The starting design was an 88-residue helical minibinder, set against a DUF4325 domain-containing protein from Candidatus Nitrosocosmicus sp. SS with its second and third helices forming the interface.

Target: MNMSNIPIISIKDSISPHLAIRKSVISFFEKDIIHNPSYQLKIDFSEVKSISHSFANQYLLSKKDVNKEINEINMPSNVAEMISLAQNAIDSPKRTEPIADQEIPTEELKQS

Starting binder: MREEERERERARRLARRFIRRIRRRIRRFRRRNGDEDDKSTKEAVKYVTKYAVLIQRMLDEILDDTSDTAEVTRIMNFFLNDFLDLLV

Predicted structure:
């Protein structure tokens, strides 16, 4: 019985060499990650040429949300740095000082 | 061939203009927030500066790989919208 057969998923083939928008992340996880029966997955970043911060941020949030062990392979240095930048923002308290964008509008922005 | 070179030059001009716009926005952000000598503001300035460096490097790589100005423009718009969200 082979317990270590780990699927490899090409994110470039699933989305694009240019990883630009949050919606693409959500679709990718729904189509290729969440419904995959394997608990362990490798995501192959070969041939990815660009990644936006919004994509990187959503990718990390979606990855945290799935109950799977995901390992990234072949990540280009610029992509890895953007992912790291987004991770640092998630790990750092954004609200160490509530600023003008949070003076009144937090309640108004959420009141729908 | 000549048309392809013309398109690549056009894409490079757009990319240079885009980067200058981002750098101006960073300078404005730094001026508005640089008087606040706290950890949160210093980290935000570092964050936005590193983002701009990464965007420039990725655009340089894309321009070496493609002469399609429409594609480059589309990617730059994603980076721009992304950047504006970071500054809000």
């Amino acid at each position: 019985m082979n317990m270590s057969n780990i699927p490899i998923i090409s994110i470039k083939d699933s989305i694009s060499p240019h990883l630009a928008i949050r919606k693409s992340v959500i679709s990718f996880f729904e189509k290729d990650i969440i419904h995959n029966p394997s608990y362990q997955l490798k995501i192959d970043f070969s041939e990815v040429k660009s990644i936006s911060h919004s994509f990187a941020n959503q990718y990390l949030l979606s990855k945290k949300d799935v109950n799977k062990e995901i390992n990234e392979i072949n990540m280009p240095s610029n992509v890895a740095e953007m992912i790291s930048l987004a991770q640092n923002a998630i790990d750092s308290p954004k609200r160490t000082e509530p600023i003008a964008d949070q003076e009144i509008p937090t309640e108004e922005l959420k009141q729908s | 061939m000549r048309e392809e070179e013309r398109e690549r030059e056009r894409a490079r001009r757009l990319a240079r203009r885009f980067i200058r716009r981002i750098r101006r926005r960073i300078r404005r952000f730094r001026r508005r927030n640089g008087d606040e000598d706290d950890k949160s503001t210093k980290e935000a300035v570092k964050y936005v500066t590193k983002y701009a460096v990464l965007i420039q490097r990725m655009l340089d790589e894309i321009l070496d790989d493609t002469s399609d100005t429409a594609e480059v423009t589309r990617i730059m718009n994603f980076f721009l919208n992304d950047f504006l969200d970071l500054l809000v």

All structures and outcomes here were computed by a model, and none was measured.

On binder helix 2, Y47, Y51 and L54 covered a helical patch around target M82 and L85, R57 formed a salt bridge with target E81, and M58 lay against target S50, I51 and N78. On helix 3, I75, F78 and F79 met the target's loops at H18, A20 and S52, while D82 hydrogen-bonded to the backbone of target H53 and S54.

The first design combined A15V, in helix 1 away from the target, with I62V, in helix 2 against target H18 and S50. By the model it was more likely to bind, and it became the running best. The pose shifted, V62 only grazed those two residues, and binder Y51 left target H53. A smaller side chain may have let the helix resettle, but the contacts do not explain the gain.

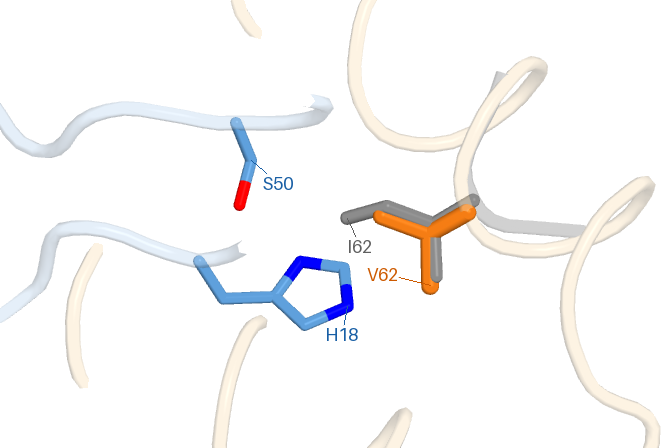
I62V near target H18 and S50, with the old side chain gray, the new one orange and target residues blue. Each close-up shows one of several predicted models, with close polar atoms joined by dashes; some don't hold up in repeat predictions, and the text doesn't count them.

Next came D65S, in helix 2, and F79M, in helix 3. D65 had brushed target H18 and K49, and F79 target S50 to S52. Predicted binding became less likely. In a shifted pose, S65 skimmed only K49 and M79 only S50 and I51. The rigid ring may have supported the helical packing better than flexible methionine.

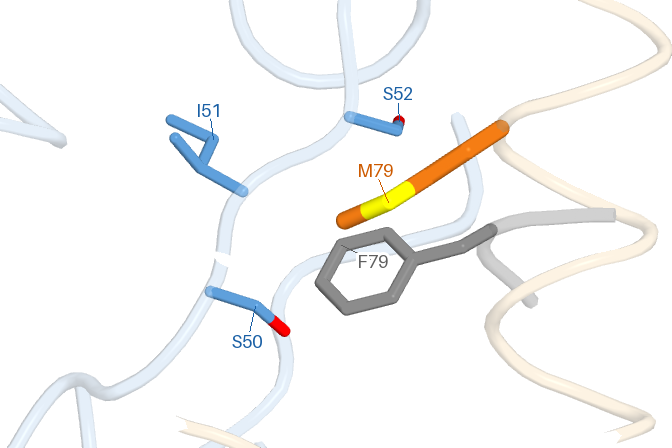
F79M beside target S50, I51 and S52.

M58N and E61N altered helix 2, where M58 rested on target S50, I51 and N78, and E61 hydrogen-bonded to N78. The model found this design about as likely to bind, so the running best stood. N58 hydrogen-bonded to target N78 and the I51 backbone, and N61 to the K49 backbone. Amides suit exposed backbone, and these bonds plausibly made up for those contacts that were lost.

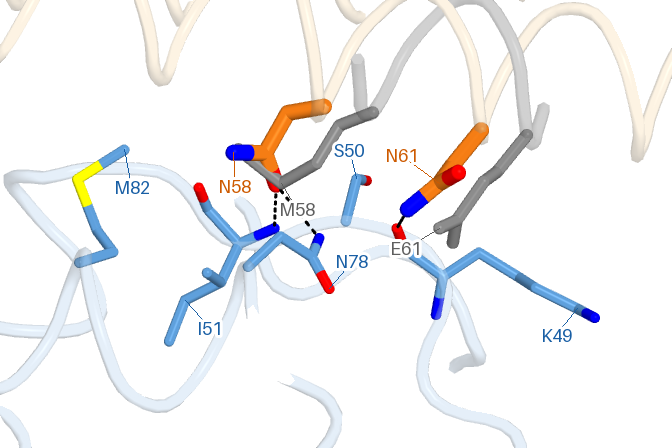
M58N and E61N among target K49, S50, I51, N78 and M82.

E61I and F79V replaced the same hydrogen-bonding glutamate and the ring near target S50 to S52. This pair was far less likely to bind, by the model, which could not place the binder reliably. Isoleucine cannot hydrogen-bond to target N78, and both new residues are β-branched and less comfortable in helices, so either could have been responsible.

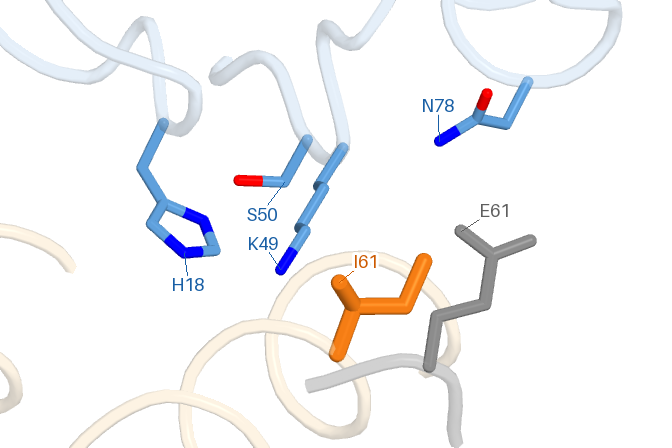
E61I with target H18, K49, S50 and N78.

F79W came with L80M, at a neighboring leucine that touched I104 near the target's C-terminus. The predicted chance of binding fell sharply, and no dependable pose emerged. Tryptophan may have been too bulky, though L80M was not tested separately.

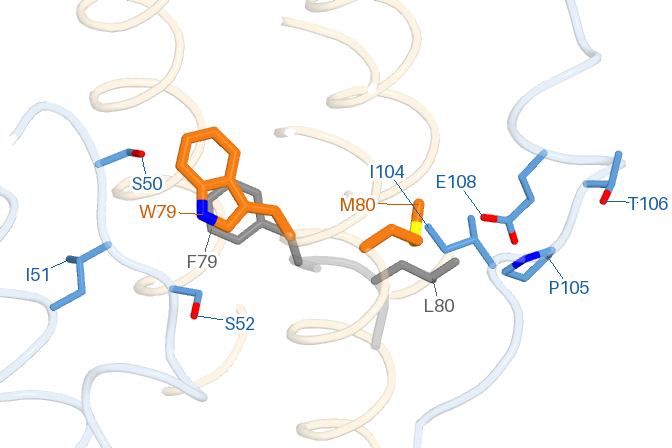
F79W and L80M with target S50 to S52, I104 to T106 and E108.

F29Y changed a helix 1 residue with no persistent target contact, and R57Y the partner of target E81. The model rated binding much less likely and left the placement uncertain. Tyrosine cannot form that salt bridge, which makes R57Y the likelier cause.

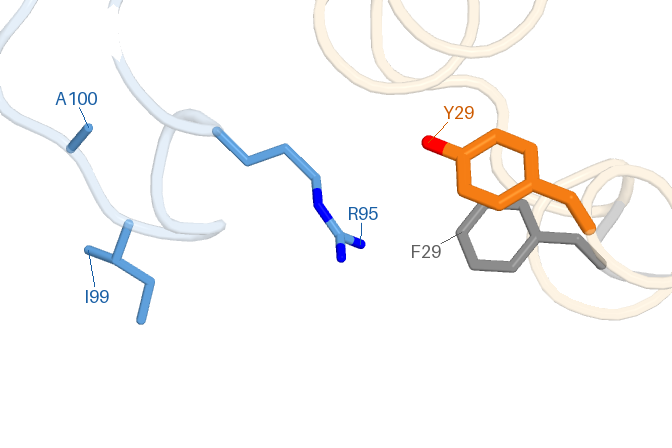
F29Y with target R95, I99 and A100.

In the next design, R10Q replaced a helix 1 contact with the target's terminal S112, and L54K the leucine against target E81 and M82. Binding became far less likely in the prediction, with no settled pose. Even with E81 nearby, a charge probably sat poorly where leucine had covered a methionine.

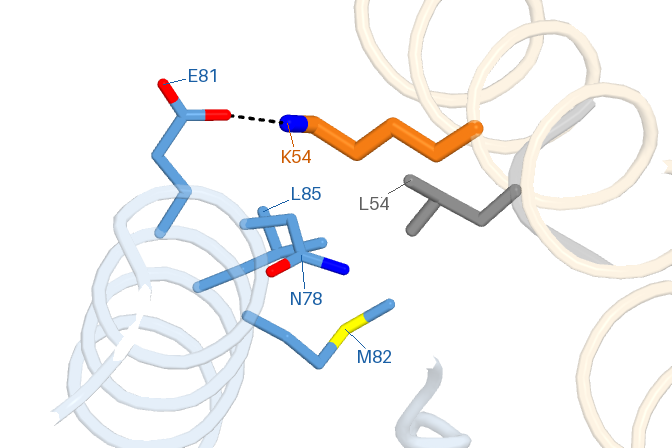
L54K facing target N78, E81, M82 and L85.

F29R returned to the helix 1 phenylalanine, together with L86F, at a helix 3 leucine touching target H53. This design was much less likely to bind, by the model, and its position was unresolved. Arginine may have disturbed the binder's own packing, or the new ring may have crowded H53.

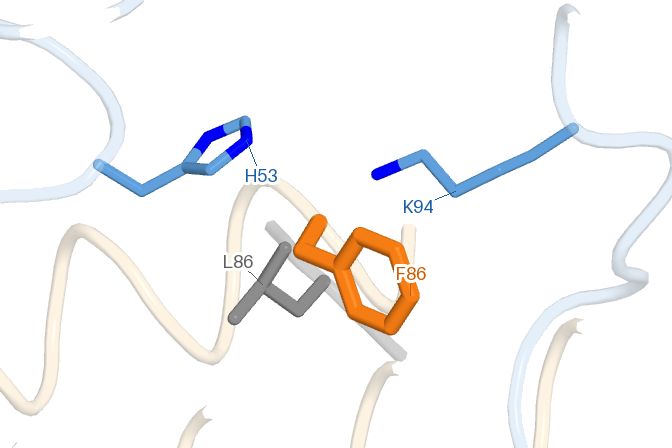
L86F near target H53 and K94.

R17D changed a helix 1 residue clear of the target, while R57T replaced the arginine paired with target E81. The model judged binding less likely. D17 just reached target Q111, and T57 held no lasting contact. Threonine is short and neutral, so the missing salt bridge was the simplest explanation.

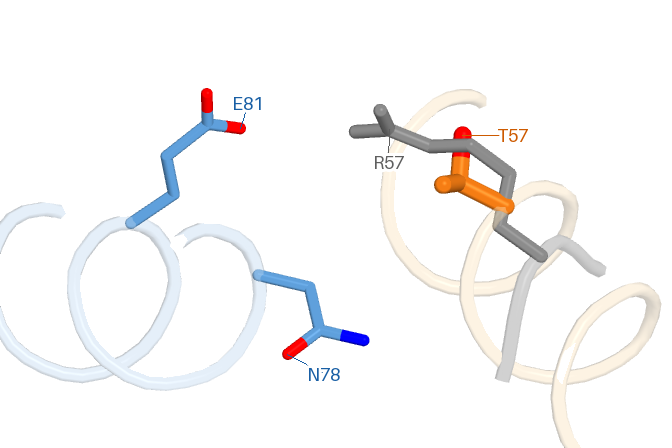
R57T with target N78 and E81.

R57Y appeared again, now with F78M, at the helix 3 ring lying on target A20 and I21. The modelled likelihood of binding dropped steeply, and no trustworthy pose was found. Since R57Y had fared similarly with another partner, this said little about F78M.

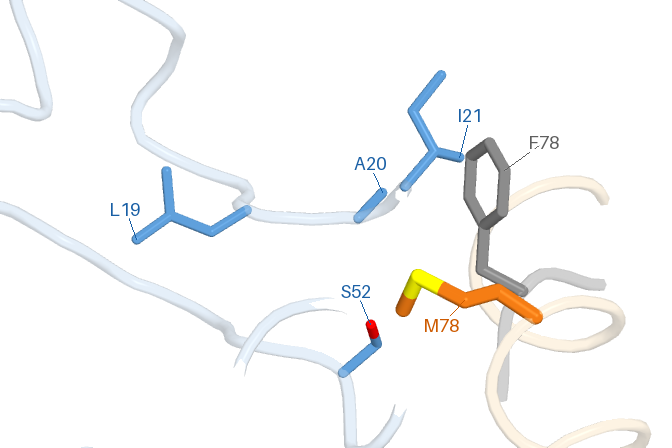
F78M beside target L19, A20, I21 and S52.

R25L and L87I both concerned the target's C-terminal stretch: R25, in helix 1, contacted target Q102 and I104, and L87, in helix 3, touched target I99. By the model, the result was less likely to bind. The pose moved and neither new residue kept a contact, suggesting that these peripheral interactions had contributed.

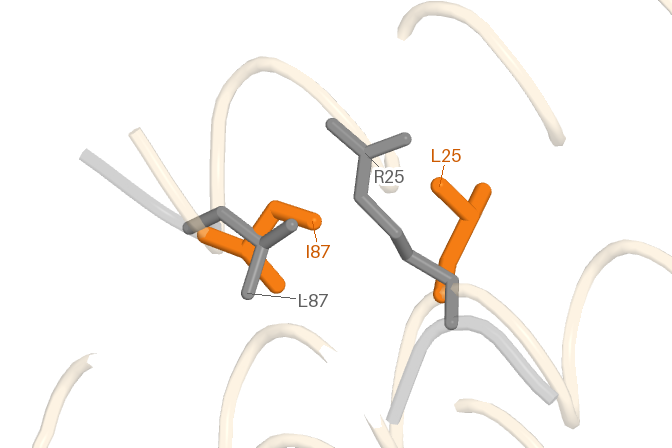
R25L and L87I, with no target residue close enough to be drawn.

R21K altered a helix 1 salt bridge to target E108, and L54R the leucine on target E81 and M82. Predicted binding was far less likely, without a reliable pose. R21K preserved its charge, so suspicion fell on placing a cation at 54, as with L54K.

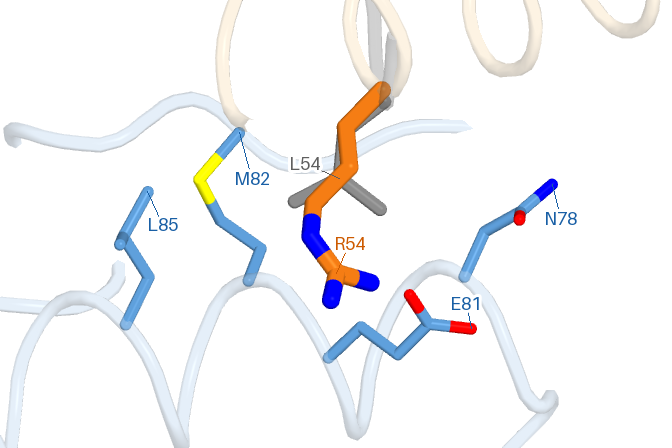
L54R with target N78, E81, M82 and L85.

R57K and M58L changed adjacent residues, one paired with target E81 and the other against target S50, I51 and N78. The model made this design much less likely to bind and could not settle its placement. Lysine may have lacked arginine's reach and hydrogen-bonding geometry, or branched leucine may have fitted the loop poorly.

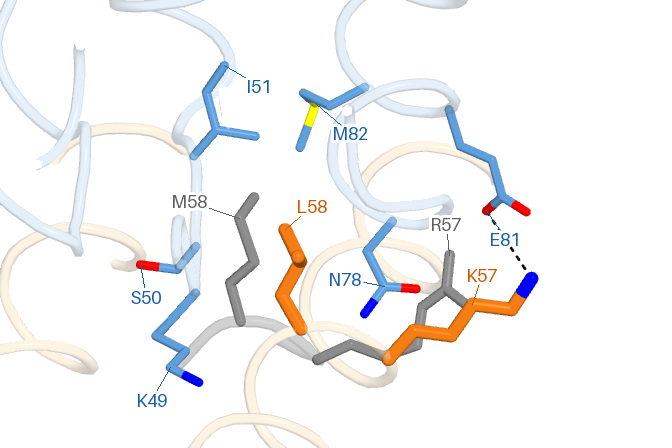
R57K and M58L among target K49, S50, I51, N78, E81 and M82.

D65S, at the aspartate skimming target H18 and K49, was then paired with R74L, at a helix 3 position with no stable target contact. This design was far more likely to bind, by the model, and became the running best. S65 only brushed K49 and L74 stayed off the target, but the pose shifted. Binder E71 now lay against target H18 and formed a salt bridge with K49, while binder F78 exchanged target I21 for S52. The effect was probably indirect, with the loss of neighboring charges perhaps freeing E71. D65S had also been in a losing pair, so it was no guarantee by itself.

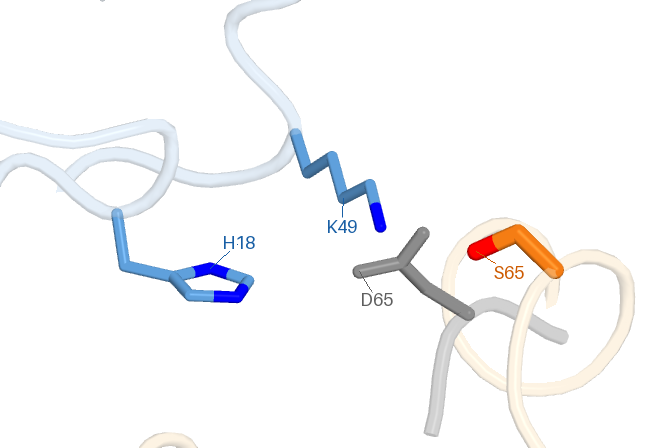
D65S near target H18 and K49.

On that background, K50W replaced a helix 2 lysine touching target L85, and E61D shortened the partner of target N78. The predicted likelihood of binding was essentially unchanged, and neither was kept. In a shifted pose, W50 hydrogen-bonded to target E81 and spread over S84, L85 and N88, while D61 retained the bond to N78. The wider contact brought no evident net benefit.

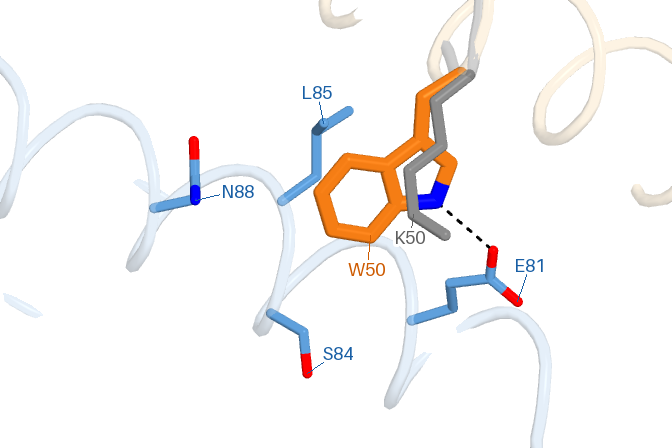
K50W against target E81, S84, L85 and N88.

M58N and E61N were then revisited, with M58 now on target S50 and N78, and E61 still bonded to N78. This time the model found binding far less likely. The asparagines made the same hydrogen bonds as before, but the pose moved and binder E71 lost target H18 and K49. A previously neutral pair had apparently become costly by undoing the newer arrangement.

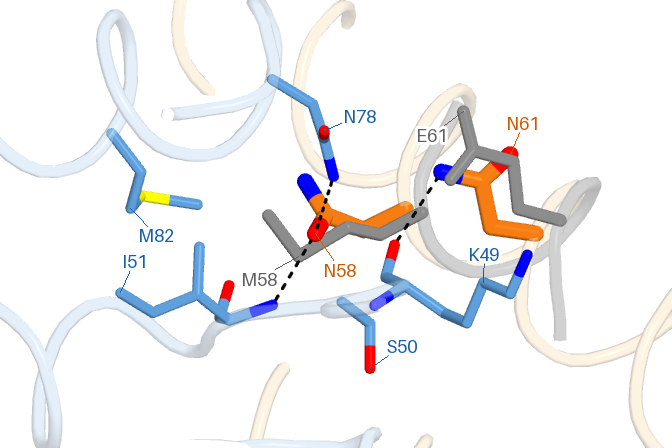
M58N and E61N with target K49, S50, I51, N78 and M82.

The best design overall therefore carried A15V, I62V, D65S and R74L. It had a confidently predicted interface and was far more likely to bind than the start, by the model.

Final binder: MREEERERERARRLVRRFIRRIRRRIRRFRRRNGDEDDKSTKEAVKYVTKYAVLIQRMLDEVLDSTSDTAEVTLIMNFFLNDFLDLLV

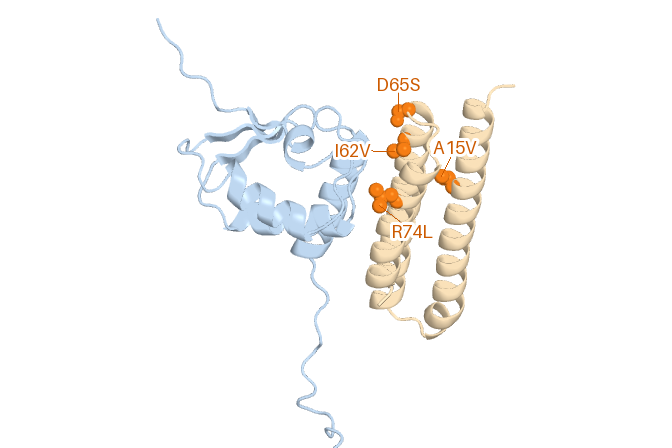
The final complex, target pale blue and binder pale orange, with side chains that differ from the start as orange spheres.

Because substitutions came in pairs, preferences at single positions remained inferences. The predictions favored aromatic and aliphatic cover for target M82 and L85, supplied by binder Y47, Y51 and L54. They favored arginine at 57 for target E81, with M58 and an acid at 61 beside target N78. On helix 3, the best design used E71 for target H18 and K49, hydrophobic I75 and F78 against the loops, and D82 for the backbone of target H53 and S54. Smaller residues at 62 and 65 and leucine at 74 accompanied the gains. The changes to avoid, by the model, were a positive charge at 54, replacement of R57 or F79, and anything that pulled E71 away from its partners.